Designing a nanobody against an ArsR-type helix-turn-helix protein

The target, an HTH arsR-type domain-containing protein from Alphaproteobacteria: MANYSASDSATLDRAFHALGDATRRGVIAQLSLGEASIAELAEPYDMALPSFLQHVRVLEKAGLVSSRKEGRVRHCRLEAARLAELKSWITQYQQAWAARLDRLDTFLNATDPKKDT

The starting nanobody: QVQLVESGGGLVQAGGSLRLSCAASGRIFDIFEMGWFRQAQGKEREFVATIKMKRGKPYYTNSVKGRFTISRDDATNTVYLQMNSLKPEDTAIYYCAAYSDYYGDGDSPADWFNYWGQGTQVTVSS

In silico complex, binder last:
Amino acid sequence: MANYSASDSATLDRAFHALGDATRRGVIAQLSLGEASIAELAEPYDMALPSFLQHVRVLEKAGLVSSRKEGRVRHCRLEAARLAELKSWITQYQQAWAARLDRLDTFLNATDPKKDT
Amino acid sequence: QVQLVESGGGLVQAGGSLRLSCAASGRIFDIFEMGWFRQAQGKEREFVATIKMKRGKPYYTNSVKGRFTISRDDATNTVYLQMNSLKPEDTAIYYCAAYSDYYGDGDSPADWFNYWGQGTQVTVSS
């Protein structure tokens, strides 16, 4: 639980908003396999490059994607740490629910003692 | 390394037509997409139409769909914008732009296009 406090609300809002779009999720999926240029990322999408670049900017502002120039080409990369923060937020509630089930199971086992003689 | 020269602008009455041309020269082999942006007085430069150089597929902003047609002539390295049914709100400076491996770091989609023409004025009177 302690590590989940690293993200503020605005950061989570931007990140979840960014992932609420199929194109942007597709970009994340491609970048999970390695860095790629803008041209490579845009190739599978049926849209004007200016429209595609707006998606990349949303991902960058959310901290999910970053880019660097390498020679003549801008390469994008996935920021896995941001994804880990989102996973942590989701997991904390899954773990809290699992802990409730474990306490119930322990209670039920403790209330079903074998007969003593 | 790439030069873009626009022509074809001018003054036209509403409902009229104009055809813009953009001739590209220089190191054009690295151009992935070309197209047109426009800037009305007091406004930011906006995307109008682009064409993918690999497949020739055109794209349009919503406000011009059905009225404007972008095309290219590979033999002359020229991209055209046929503008029909012109409206006063189409009045702007129209810029030819090209995207290559080299791009800027700005926040606007327009900042990411590397090469620009000098612009040609299109004025649509009511």

The site considered here included the target's helical residues from Ile38 to Glu43 and from Leu49 to Glu60, the loop between them, and a strand-and-loop segment from Ser67 to Arg74. Residues are numbered sequentially along each chain, not by an antibody scheme. All structures were predicted, and every binding outcome was computed from them rather than measured.

The starting nanobody, which had no reliable placement on the target, served as the first working design. Each new design was made from the working design of the moment and compared with it.

The mutation p.Phe113Tyr, in CDR3, was worth a look because it impaired predicted binding. It added a hydroxyl to an aromatic ring, but neither version settled on the target, so no contact could explain the result. It was dropped.

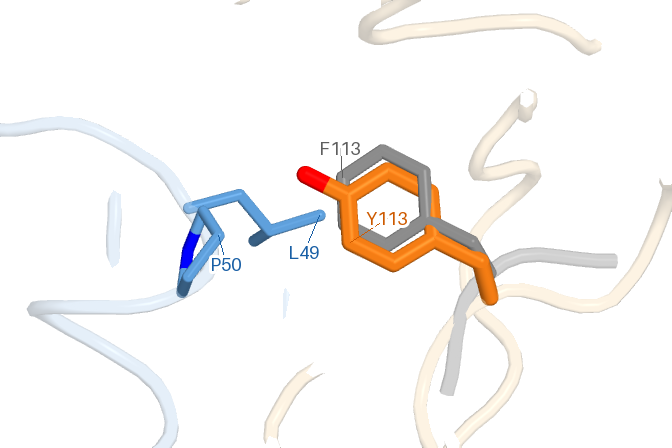
The binder's p.Phe113Tyr near target Leu49 and Pro50, with the old side chain in gray, the new one in orange and target residues in blue. Each close-up shows one of several predicted models, with close polar atoms joined by dashes; the discussion ignores those that don't recur across predictions.

As for p.Glu33Arg/p.Tyr103Ser, the binder ended up binding worse in the prediction. The pair reversed a charge in CDR1 and removed a ring from CDR3. With no dependable pose, the loss could not be traced to either mutation, and neither was kept.

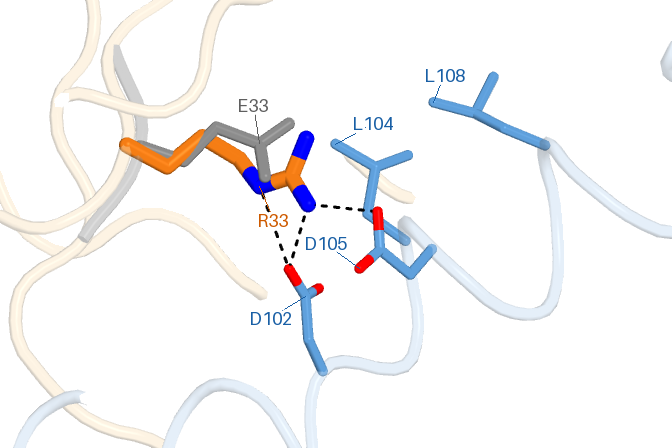
The p.Glu33Arg mutation with target Asp102, Leu104, Asp105 and Leu108, the old binder laid onto the new pose.

Taken together, p.Phe32Ser/p.Tyr99His appeared to disfavor modelled binding. Aromatic residues in CDR1 and CDR3 became smaller and more polar. The placement stayed uncertain, offering no structural explanation, and the pair was discarded.

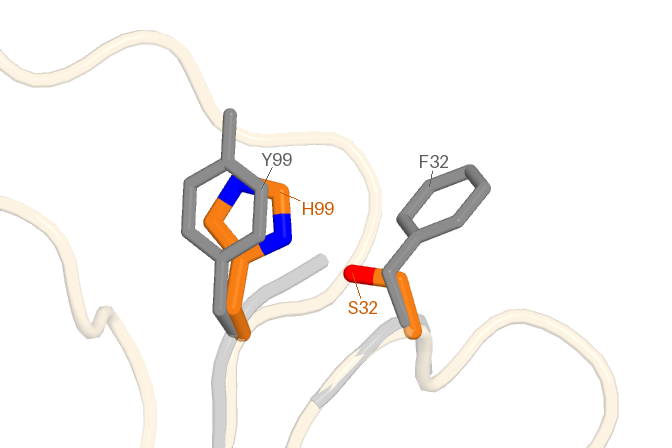
The p.Phe32Ser/p.Tyr99His pair, the old binder laid onto the new pose, with no target residue near enough to draw.

When p.Glu33Phe was introduced into the working design, predicted binding was weakened. A hydrophobic ring replaced a carboxylate in CDR1, again with no trustworthy interface to interpret. The starting sequence stayed in place.

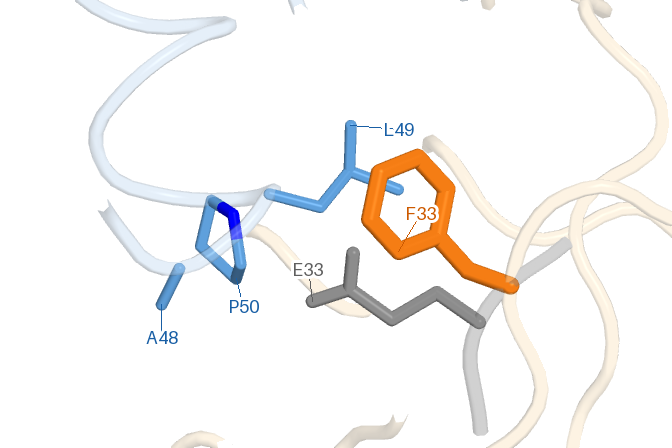
The p.Glu33Phe mutation with target Ala48, Leu49 and Pro50.

The CDR3 mutation p.Asp105Tyr was worth a look because it greatly improved predicted binding. The nanobody now took up a well-defined position, yet its Tyr105 made no consistent contact with the target. The benefit may have been indirect, perhaps through the shape of the loop, but the contacts did not explain it. This became the working design.

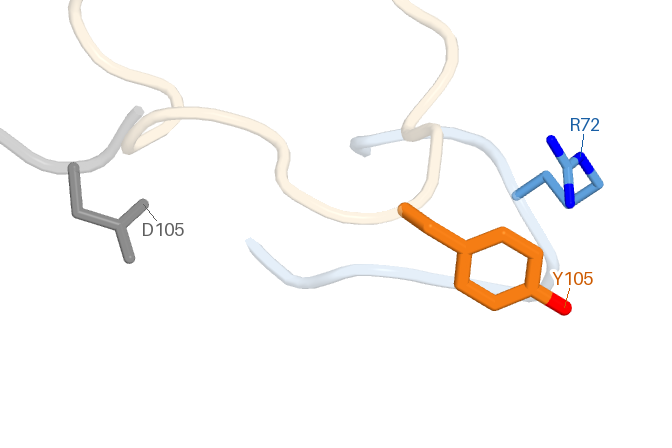
The p.Asp105Tyr mutation with target Arg72, the old binder laid onto the new pose.

As for p.Tyr99His, the binder ended up with far worse computed binding. Its Tyr99 in CDR3 had rested against target Ile38 and Leu49, and with histidine the pose became unreliable. A smaller, more polar ring was probably a poor cover for these aliphatic side chains. Tyr99 was retained.

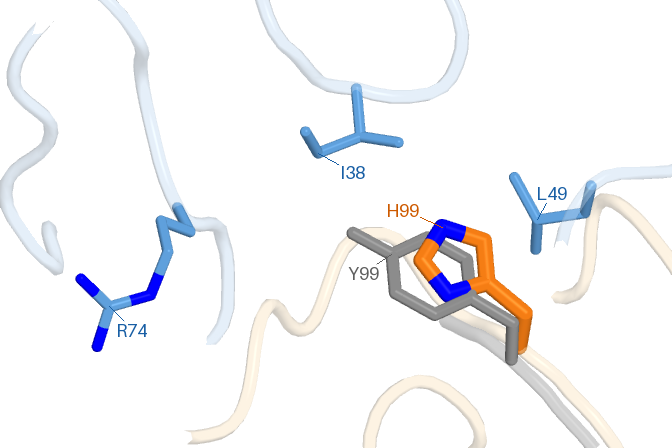
The p.Tyr99His mutation with target Ile38, Leu49 and Arg74.

Taken as a pair, p.Phe32Trp/p.Tyr99Phe appeared to disfavor predicted binding strongly. The binder's Phe32 had lain against target Ala39 and Leu49, whereas Trp32 reached only Ala39. Phe99 kept the tyrosine's contacts with target Ile38 and Leu49. The bulkier indole may have fitted badly, but the missing hydroxyl at position 99 could also have mattered, and the design did not separate the two. Both were dropped.

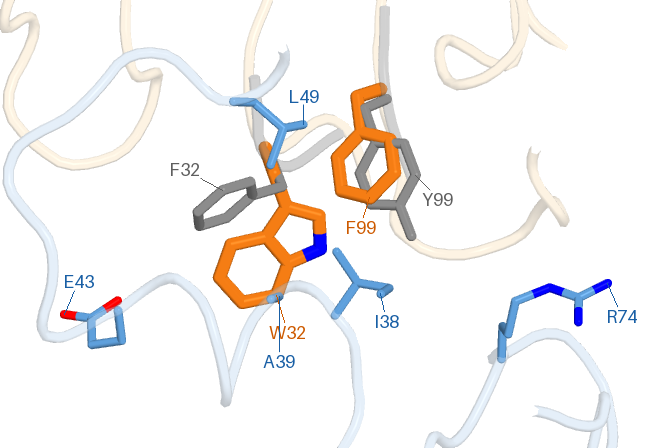
The p.Phe32Trp/p.Tyr99Phe pair with target Ile38, Ala39, Glu43, Leu49 and Arg74.

When p.Tyr59Val was introduced into the working design, modelled binding was greatly weakened. In CDR2, Tyr59 had hydrogen-bonded to target Asp46 and lain along the loop from Asp46 to Ala48. With valine, the binder lost its defined placement, plausibly because this short side chain has neither the reach nor the hydroxyl. Tyr59 stayed.

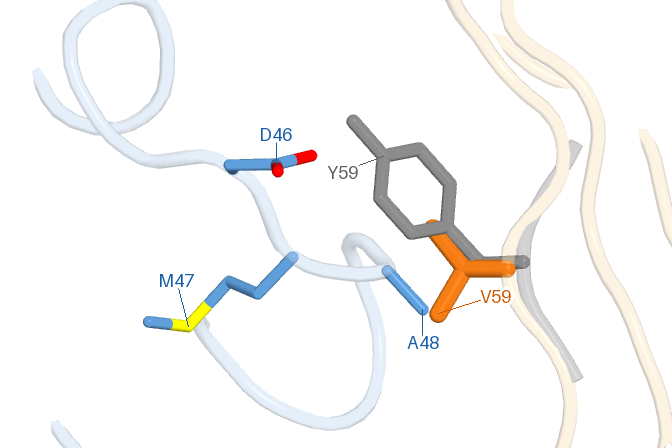
The p.Tyr59Val mutation with target Asp46, Met47 and Ala48, the variant laid onto the earlier design's pose.

The CDR3 mutation p.Trp112Asp was worth a look because it improved predicted binding. The tryptophan had only grazed target Leu53, Gln54 and Arg57, and the aspartate merely brushed Leu53. The larger changes were nearby. The binder's Asp111 gained close contact and a salt bridge with target Arg57, and the backbone of its Ala110 hydrogen-bonded to target Arg74, while a backbone hydrogen bond between its Asp101 and Arg74 was lost.

Removing a large, little-used ring may have let the loop settle, and extra negative charge may have suited the arginine-rich surface. The mutation was carried forward alongside Tyr105.

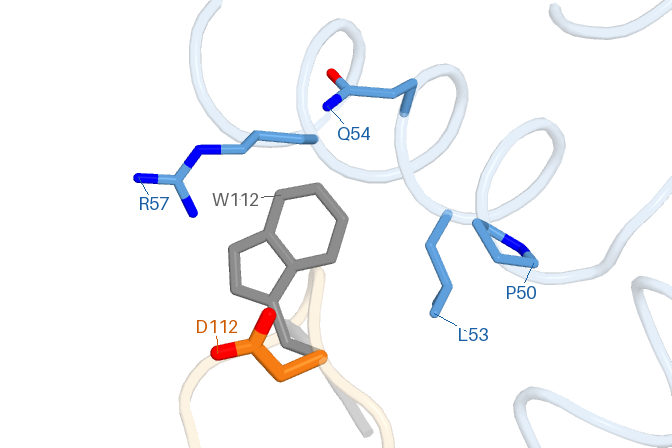
The p.Trp112Asp mutation with target Pro50, Leu53, Gln54 and Arg57.

As for p.Glu33Arg, now made alone, the binder ended up binding far worse in the model. Its Glu33 had touched target Leu49 and hydrogen-bonded to that residue's backbone, and with arginine no dependable pose remained. Leu49 sits at the start of a helix, where exposed backbone NH groups welcome an acceptor. A carboxylate can fill that role, whereas arginine's side chain is a donor. The mutation was rejected.

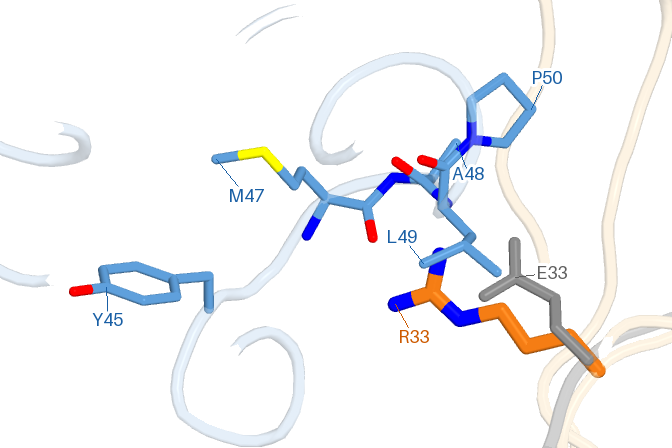
The p.Glu33Arg mutation with target Tyr45 and Met47 to Pro50, the variant laid onto the earlier design's pose.

Taken on its own in this newer background, p.Glu33Phe appeared to disfavor computed binding strongly. The binder's placement again became uncertain. A phenyl ring might touch target Leu49 but could not replace the glutamate's hydrogen bond to its backbone. The results for both arginine and phenylalanine suggested that this position needed an acceptor, although their bulk may also have counted. Glu33 was kept.

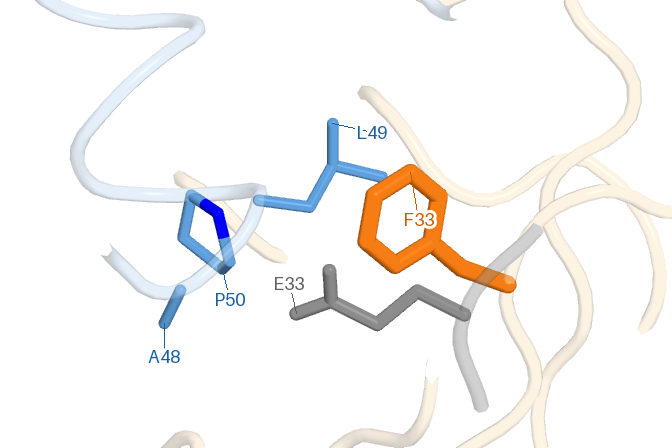
The p.Glu33Phe mutation with target Ala48, Leu49 and Pro50.

When p.Tyr99Ala/p.Asp101Phe was introduced into the working design, predicted binding was greatly weakened. The binder's Tyr99 had covered target Ile38 and Leu49. Its Asp101 had sat against target Ser37 and Ala39, hydrogen-bonding to Ser37 and to the backbone of Ile38 and Ala39, an arrangement typical of an acid capping a helix. The variant had no settled pose. Losing either the hydrophobic cover or the cap could have been responsible, and neither mutation was kept.

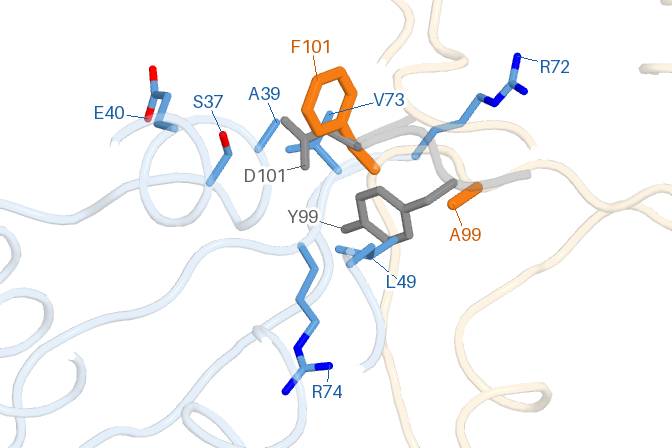
The p.Tyr99Ala/p.Asp101Phe pair with target residues including Ser37, Ala39, Leu49 and Arg74.

The CDR3 pair p.Tyr105Asp/p.Gly106Gln was worth a look because it improved modelled binding. Neither old residue had held a consistent contact, whereas both new ones hydrogen-bonded through their backbones to target Lys69. The binder's Gly104 also gained a backbone-to-backbone hydrogen bond with target Arg72, and its Asp107 a salt bridge with Arg74, although Ala110 lost its hydrogen bond to Arg74.

Since the new bonds at the mutated positions used the backbone, a change in loop shape was a plausible cause, but neither mutation could be credited alone. The pair entered the working design, restoring the original Asp105 and showing that the once helpful tyrosine was dispensable in this setting.

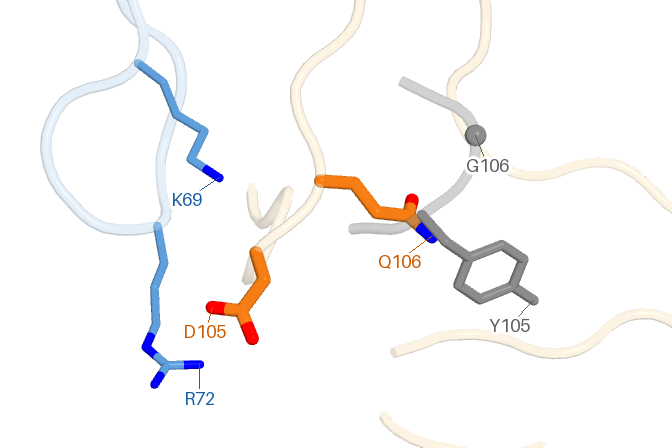
The p.Tyr105Asp/p.Gly106Gln pair with target Lys69 and Arg72, the old binder laid onto the new pose.

As for p.Ser108Ile, the binder ended up with about the same predicted binding as before. Both serine and isoleucine hydrogen-bonded to target Arg74 through the CDR3 backbone, which probably explained why the side chain mattered little. The working design kept Ser108.

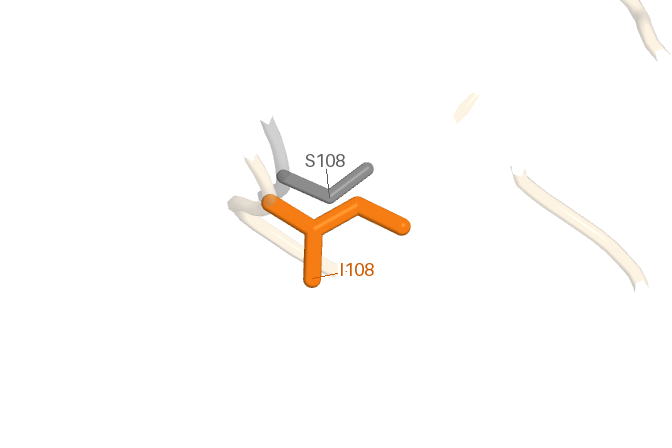
The p.Ser108Ile mutation, with no target residue near enough to draw.

Taken on its own, p.Arg55Lys appeared to be neutral for computed binding. This CDR2 exchange preserved the positive charge, and neither residue engaged the target consistently. It was not adopted.

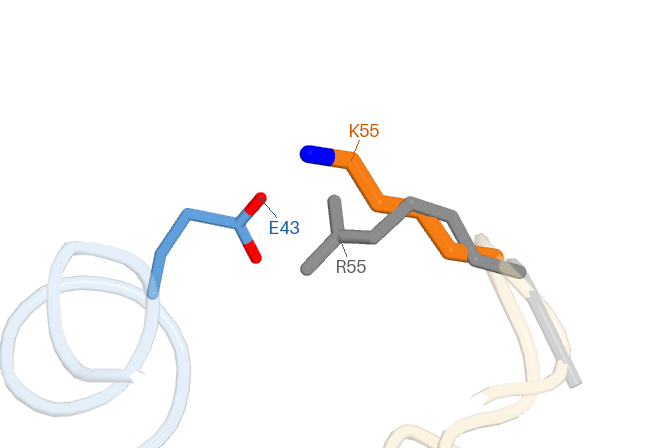
The p.Arg55Lys mutation with target Glu43.

When p.Asp112Phe was introduced into the working design, predicted binding was weakened. Both residues only skimmed target Leu53, but the binder's Asp107 lost its salt bridge to target Arg74. Its Asp111 lost a backbone hydrogen bond to target Arg57, while also moving away from the like-charged Glu60. As with tryptophan, an aromatic ring here seemed to serve the surrounding loop less well than aspartate, which was retained.

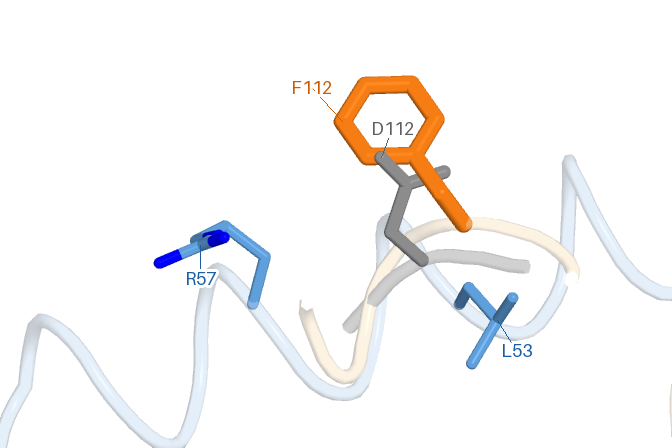
The p.Asp112Phe mutation with target Leu53 and Arg57.

The CDR3 pair p.Ser108Ile/p.Ala110Asp was worth a look because it left modelled binding essentially unmoved. Position 108 exchanged its backbone hydrogen bond to target Arg74 for side-by-side contact with Ser67, Arg68, Lys69 and Arg74. Position 110 gave up contact with target Ile38 and Arg74 for a salt bridge to Arg57.

Elsewhere, the binder's Asp101 came against target Ile38 and its Tyr103 hydrogen-bonded to Arg74. Its Asp107 lost the salt bridge to Arg74, and its Asp111 lost both the backbone bond to Arg57 and the unfavorable proximity to Glu60. Gains and losses apparently balanced, and the pair was not adopted.

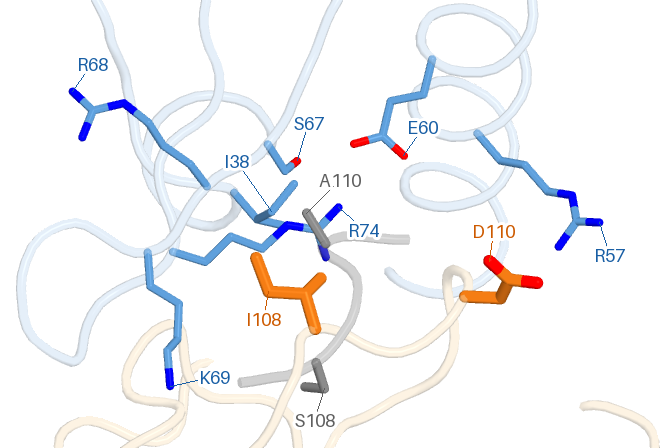
The p.Ser108Ile/p.Ala110Asp pair with target Ile38, Arg57, Glu60, Ser67 to Lys69 and Arg74.

The best design overall carried p.Gly106Gln/p.Trp112Asp relative to the start. It had a well-defined modelled interface and was predicted to bind far better than the starting nanobody.

Its sequence: QVQLVESGGGLVQAGGSLRLSCAASGRIFDIFEMGWFRQAQGKEREFVATIKMKRGKPYYTNSVKGRFTISRDDATNTVYLQMNSLKPEDTAIYYCAAYSDYYGDQDSPADDFNYWGQGTQVTVSS

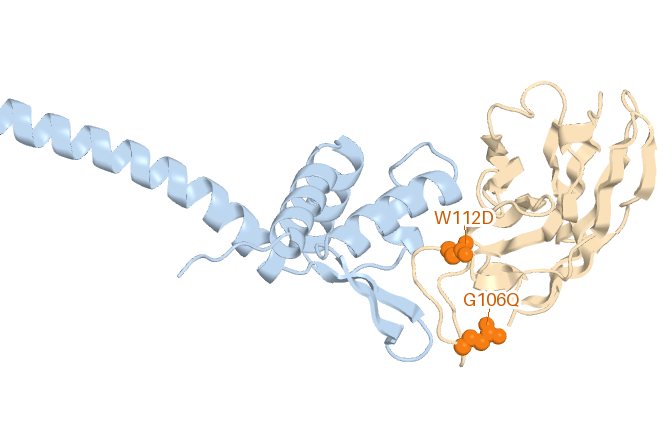
The whole final complex, with the target in pale blue, the binder in pale orange and side chains that differ from the start as orange spheres.

The predictions favored a binder that covered the target's hydrophobic patch around Ile38, Ala39, Leu49 and Pro50 with aromatic side chains. The binder's Phe32, Tyr99 and Phe113 did this, helped by framework Phe37 and Phe47, although only Tyr99 was tested alone in a defined interface. They also favored acidic acceptors at the starts of the target's helices, with Glu33 at Leu49 and Asp101 at Ile38 and Ala39. At the target's Asp46 loop, Tyr59 supplied a ring and a hydrogen bond, beside the salt bridge from the binder's Lys57.

Against the target's basic Arg57, Lys69 and Arg74, the predictions favored an acidic CDR3 with its backbone available for hydrogen bonds, its Asp107 and Asp111 forming salt bridges, and aspartate at position 112. Binder positions 55 and 108 tolerated the substitutions tried. The changes to avoid, according to the models, were arginine or phenylalanine at 33, valine at 59, histidine at 99, an aromatic ring at 112, and the combinations that altered Tyr99 together with Phe32 or Asp101.